Q: The target is dihydrofolate reductase from Lactobacillaceae: MTKIKMVWAEDRQHAIGKDGGIPWHMPDDLKLFRDETVNTLMIMGRPTWVSIGRPLPKRTTVVMTRQEDWTPSYPEVKVIHSIEEAKNLIAKEERDITIAGGAAVYREFMPYSTDLIITRVDGVIDGDTFVDEVDLTQFQLKSSEPHAKDDNHDYAFVVERYERI

The starting binder is a nanobody, numbered sequentially rather than by an antibody scheme: QVQLVESGGGLVQAGGTLKLSCAASGSTSSLSRMAWYRQAPGKQRELVASITYIGTTNYADSVKGRFTISKDNAENTLYLRMNSLKPEDTAVYYCKAEKQLVAGLNEYWGQGTQVTVSS

How does it sit on the target?

A: Its CDR3 loop lies against target Ile22, Leu30, Phe33, Ser51 and Ile52. CDR1 meets the target loop from Lys18 to His25, while CDR2 reaches target Pro23, His25, Asp154 and Tyr155. Every structure here is computed, and each effect comes from comparing predicted interfaces, not from measurement. The starting design is our first reference, meaning the best so far.

Q: What does Val102Tyr do in the binder's CDR3?

A: Val102 rests against target Phe33. With tyrosine, predicted binding is about the same, and the reference stays. The ring keeps Phe33 and adds target Ile22, but binder Leu101 leaves target Ile52, so gain and loss may cancel.

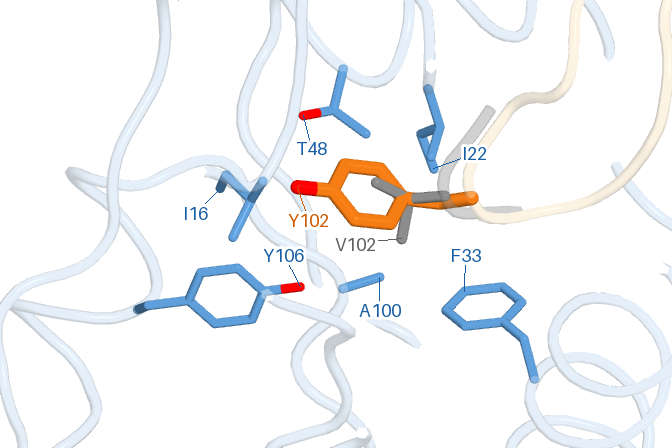
Val102Tyr, with the old side chain in gray, the new one in orange and target residues, including Ile22 and Phe33, in blue. Throughout, dashed lines are the polar contacts of just the one model drawn; only those that persist from model to model count as bonds in the text.

Q: And Ser32Met, in CDR1?

A: Ser32 only grazes target Ile22, Trp24 and His25. The substitution is expected to hurt. The binder can no longer be placed reliably, so there are no new contacts to read; perhaps methionine is too large here.

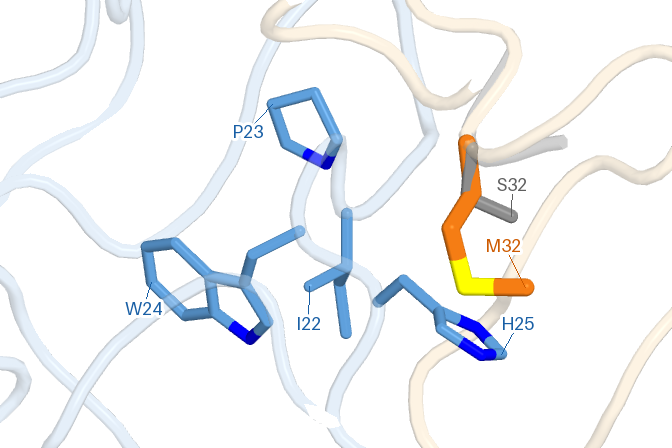
Ser32Met beside target Ile22, Pro23, Trp24 and His25.

Q: What about its neighbor, with Arg33Gly?

A: Arg33 lies against target His25. The glycine variant is a poorer predicted binder, and its position on the target is uncertain. Removing the side chain plausibly costs that packing and loosens the loop.

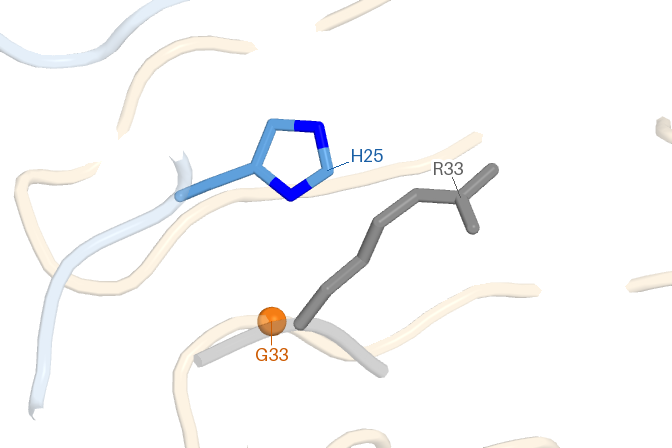
Arg33Gly with target His25.

Q: How does Tyr53Lys fare in CDR2?

A: Tyr53 sits on target Pro23. Lysine is expected to hurt. No dependable arrangement emerges, but aromatic rings often stack well on proline, and a flexible, charged chain may be a poor replacement.

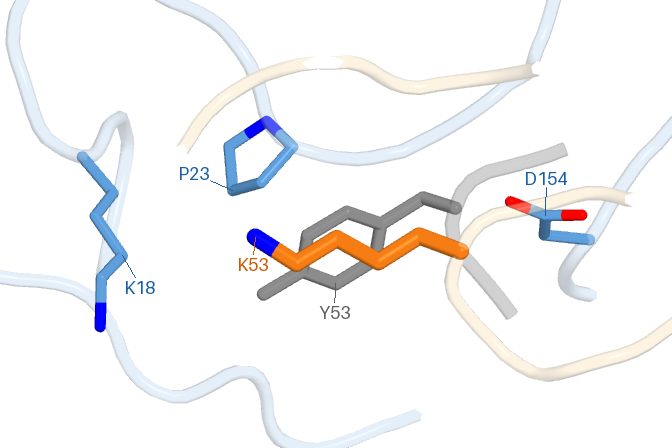
Tyr53Lys near target Lys18, Pro23 and Asp154.

Q: What happens with Ser27Gln in CDR1?

A: Ser27 just brushes target Asp19. Predicted binding is essentially unchanged, so serine stays. Glutamine leans on Asp19 and binder Ala103 picks up target Leu56, but these additions seem to count for little.

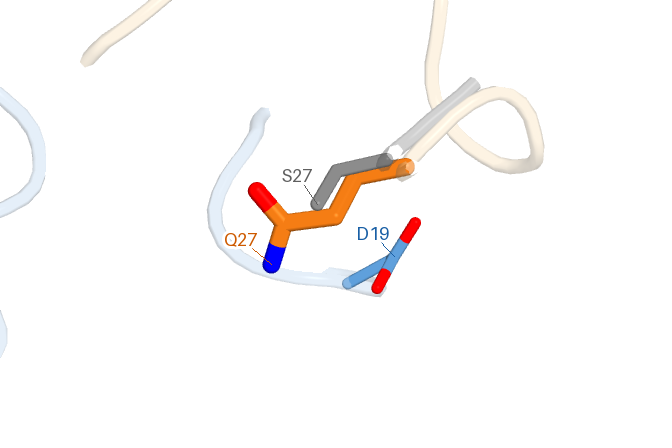
Ser27Gln with target Asp19.

Q: And Ser27His?

A: It replaces the same serine at the edge of target Asp19, and is expected to make little difference. Histidine packs against and hydrogen-bonds to Asp19, while binder Leu101 loses target Ile52. Taken together, the two trials suggest that closer contact here offers little.

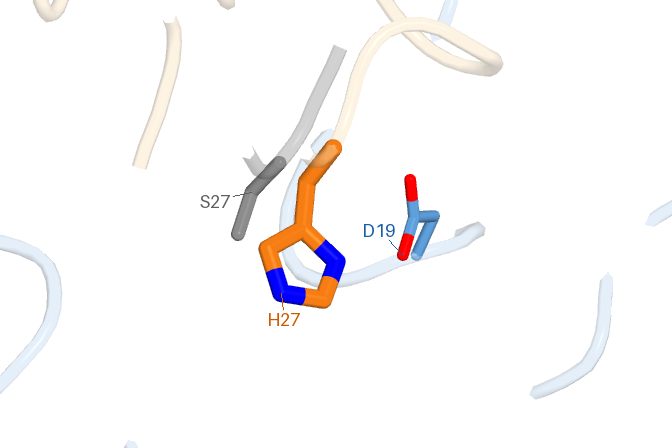
Ser27His with target Asp19.

Q: What does Gln100Ile do in CDR3?

A: Gln100 makes a backbone-to-backbone hydrogen bond with target Ile22, touches target Ile22 and Leu30, and hydrogen-bonds to the backbone of target Met26. The variant is predicted to bind about as well, and is not kept.

Isoleucine retains only the Ile22 contacts, and binder Asn106 loses its hydrogen bond to target Ser51. In possible compensation, binder Ser29 and Ser32 settle against target Asp19 and Pro23 respectively, and binder Tyr53 hydrogen-bonds to target Lys18.

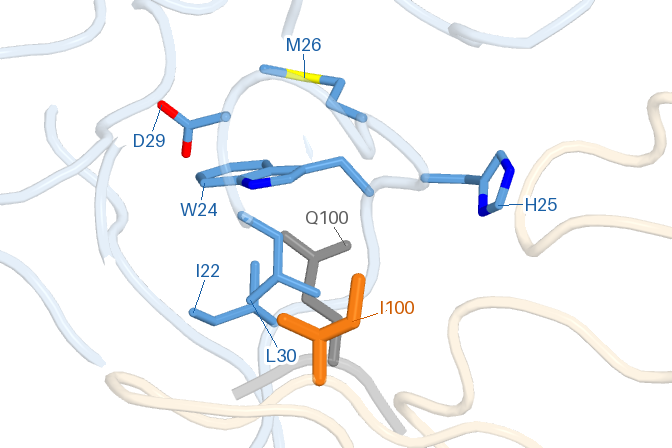
Gln100Ile among target Ile22, Met26, Asp29 and Leu30.

Q: And Gln100Arg?

A: It replaces that same glutamine against target Ile22, Met26 and Leu30. This is a far better predicted binder and becomes the reference.

Arginine gives up the Met26 bond, keeps the Ile22 and Leu30 contacts, and forms a salt bridge with target Asp29. Binder Tyr53 again bonds to target Lys18, but does so with isoleucine too, without net benefit. The likelier cause is therefore the charge pair, made by a chain long enough to pack along the way.

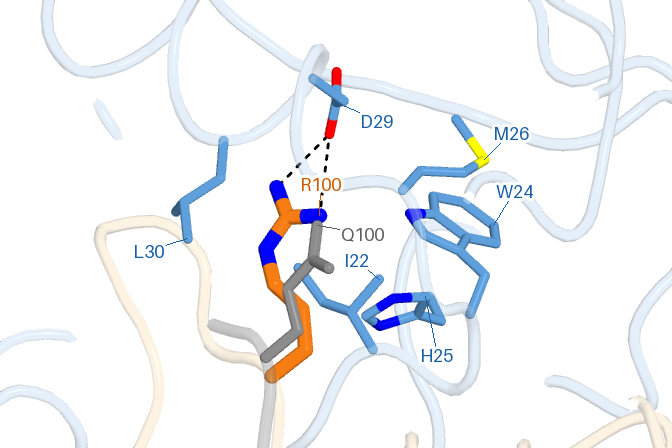
Gln100Arg among target Ile22, Met26, Asp29 and Leu30.

Q: With Arg100 in place, what does Ser30Asp do in CDR1?

A: Ser30 hydrogen-bonds to the backbone of target Lys18 and nestles against that residue and target Gly21. Aspartate is expected to hurt.

It still touches Lys18, but bonds to the Gly21 backbone instead. Binder Ser27 and Lys99 lose hydrogen bonds to target Asp19, as does binder Tyr53 to Lys18. An acid beside a lysine looks attractive, yet it appears to unsettle the surrounding network.

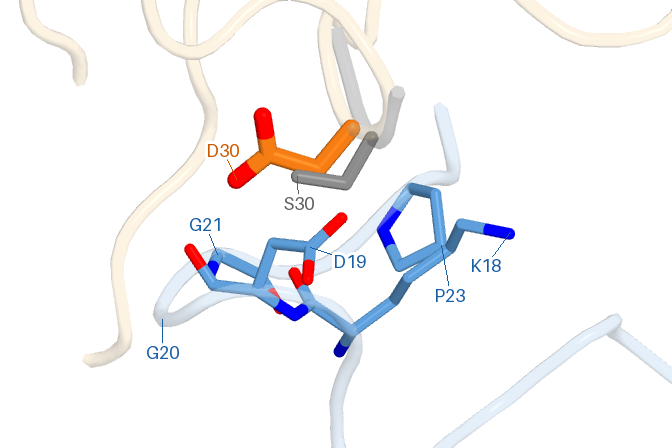
Ser30Asp beside target Lys18, Asp19 and Gly21.

Q: What about Ser29Ile, next door?

A: In the reference, Ser29 hydrogen-bonds to target Asp19 through both backbone and side chain. The isoleucine variant is a far poorer predicted binder.

The new residue finds no stable contact, binder Ser27 loses its bond to Asp19, and binder Ser30 lets go of target Lys18. Binder Leu31 now meets Lys18 and Asp19, and binder Ala103 bonds to target Arg34, without making up the loss. The serine hydroxyl probably anchors this stretch of CDR1.

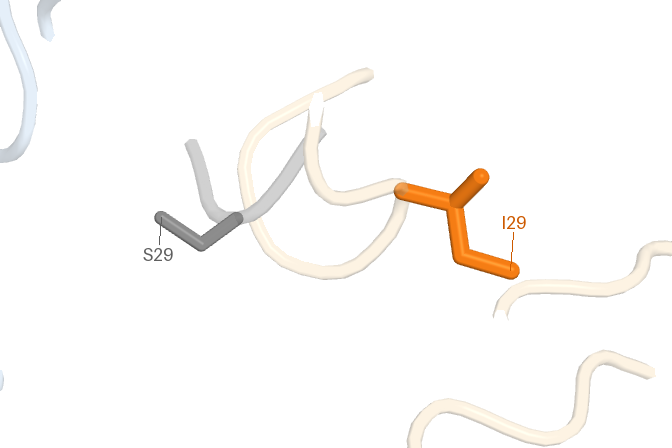
Ser29Ile, with the old binder overlaid on the new pose and no target residue near enough to draw.

Q: How does Thr56Met fare in CDR2?

A: Thr56 has only glancing contact with target Asp154. Methionine is expected to help, and joins Arg100 in the reference. It lies along target Asp151, Asn152 and His153, and binder Asn58 gains a hydrogen bond to the Asp151 backbone. The longer, flexible chain seems to reach surface that threonine cannot; even a polar loop offers places to pack.

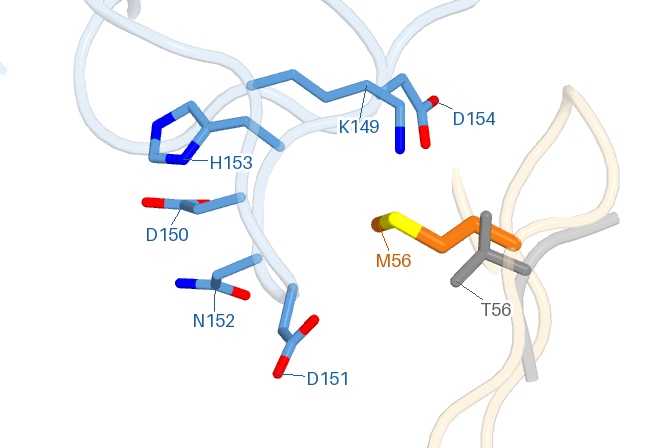
Thr56Met beside the target loop from Lys149 to Asp154.

Q: What does Ser32Thr do?

A: In this reference, Ser32 rests against target Trp24. Threonine gives a poorer predicted binder.

It keeps Trp24, adds target His25 and hydrogen-bonds to the target Ile22 backbone. Binder Ala103 also bonds to target Arg34, while binder Ser30 loses target Gly21. These contacts do not readily explain the result, though with methionine also unfavorable, space may be tight.

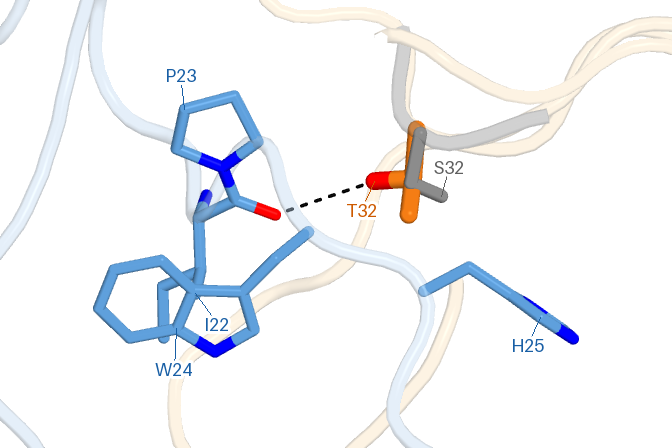
Ser32Thr beside target Ile22, Trp24 and His25.

Q: And Val102Trp, in CDR3?

A: Val102 now touches target Phe33 and Thr48. Predicted binding stays about level, so valine remains.

Tryptophan contacts target Val7, Phe33, Thr37, Met42 and Ala100, and hydrogen-bonds to target Tyr106 and the Val7 and Ala100 backbones. Binder Arg100 also packs against target Asp29. Why this brings no gain is unclear, but as with tyrosine, a larger ring fits without outdoing valine.

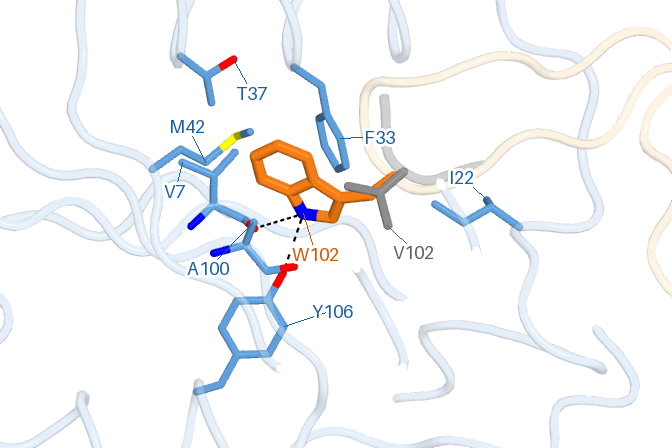
Val102Trp among target Val7, Phe33, Thr37, Met42, Ala100 and Tyr106.

Q: What happens with Ser30Arg?

A: Ser30 still holds the backbone of target Lys18 and sits against target Gly21. Arginine is expected to hurt badly.

It touches target Lys18, Asp19 and Pro23, but brings its positive charge close to that lysine. Binder Ser27 and Ser29 lose hydrogen bonds to Asp19, and binder Tyr53 loses its bond to Lys18. Since aspartate also disturbs this network, serine's small, neutral side chain probably matters, with repulsion adding to the cost here.

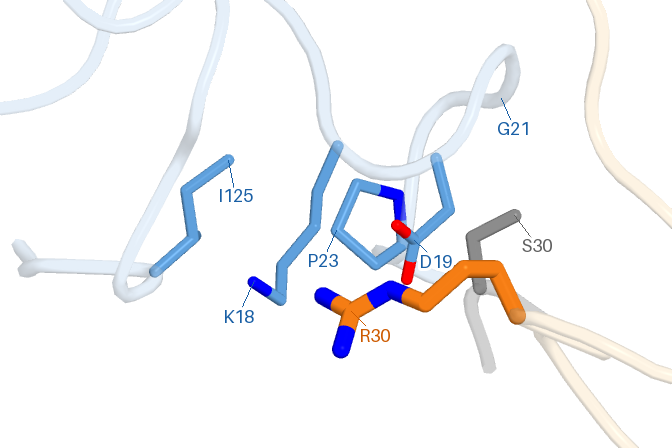
Ser30Arg near target Lys18, Asp19, Gly21 and Pro23.

Q: What about Gly104Val in CDR3?

A: Gly104 scarcely reaches target Leu30. The valine variant is a better predicted binder and becomes the reference. Valine meets target Leu56, while binder Ser29 and Arg100 gain packing against target Asp19 and Asp29 respectively. It probably supplies hydrophobic contact that glycine cannot, and may also steady the loop.

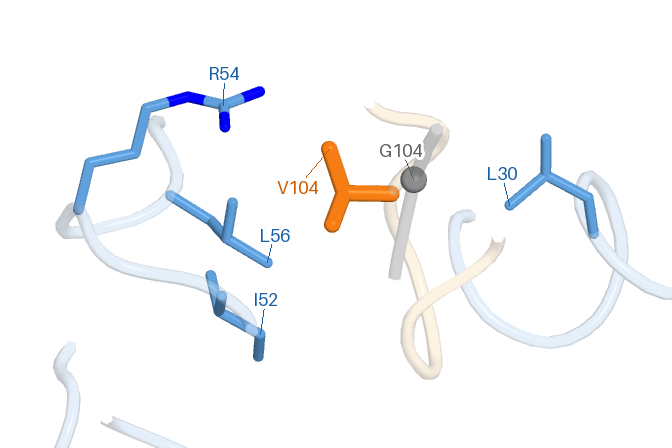
Gly104Val among target Leu30, Ile52, Arg54 and Leu56.

Q: Which design is best overall?

A: The one carrying Gln100Arg, Thr56Met and Gly104Val. It is a far better predicted binder than the start, with a confidently modelled interface.

Its sequence is: QVQLVESGGGLVQAGGTLKLSCAASGSTSSLSRMAWYRQAPGKQRELVASITYIGMTNYADSVKGRFTISKDNAENTLYLRMNSLKPEDTAVYYCKAEKRLVAVLNEYWGQGTQVTVSS

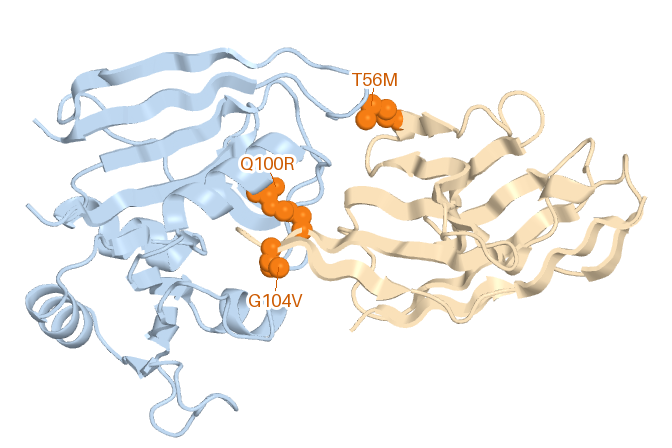
The final complex, with the target in pale blue, the binder in pale orange and the substituted side chains as orange spheres.

Q: So what does this target want from a binder?

A: The predictions favor, above all, a long, positive side chain at binder position 100, where arginine pairs with target Asp29 while packing against target Ile22 and Leu30. They also favor methionine at binder 56, along target Asp151 to His153, and a compact hydrophobic residue at binder 104, against target Leu56. At binder 102, valine is enough for target Phe33.

In CDR1, they favor small serines at 29, 30 and 32, facing the target loop from Lys18 to His25, with more freedom at binder 27. They disfavor isoleucine at binder 29, either charge at 30, extra bulk at 32, and trading binder Arg33 for glycine or Tyr53 for lysine. Added contacts alone do not ensure better predicted binding; the favored substitutions add them while preserving the hydrogen bonds around target Lys18 and Asp19.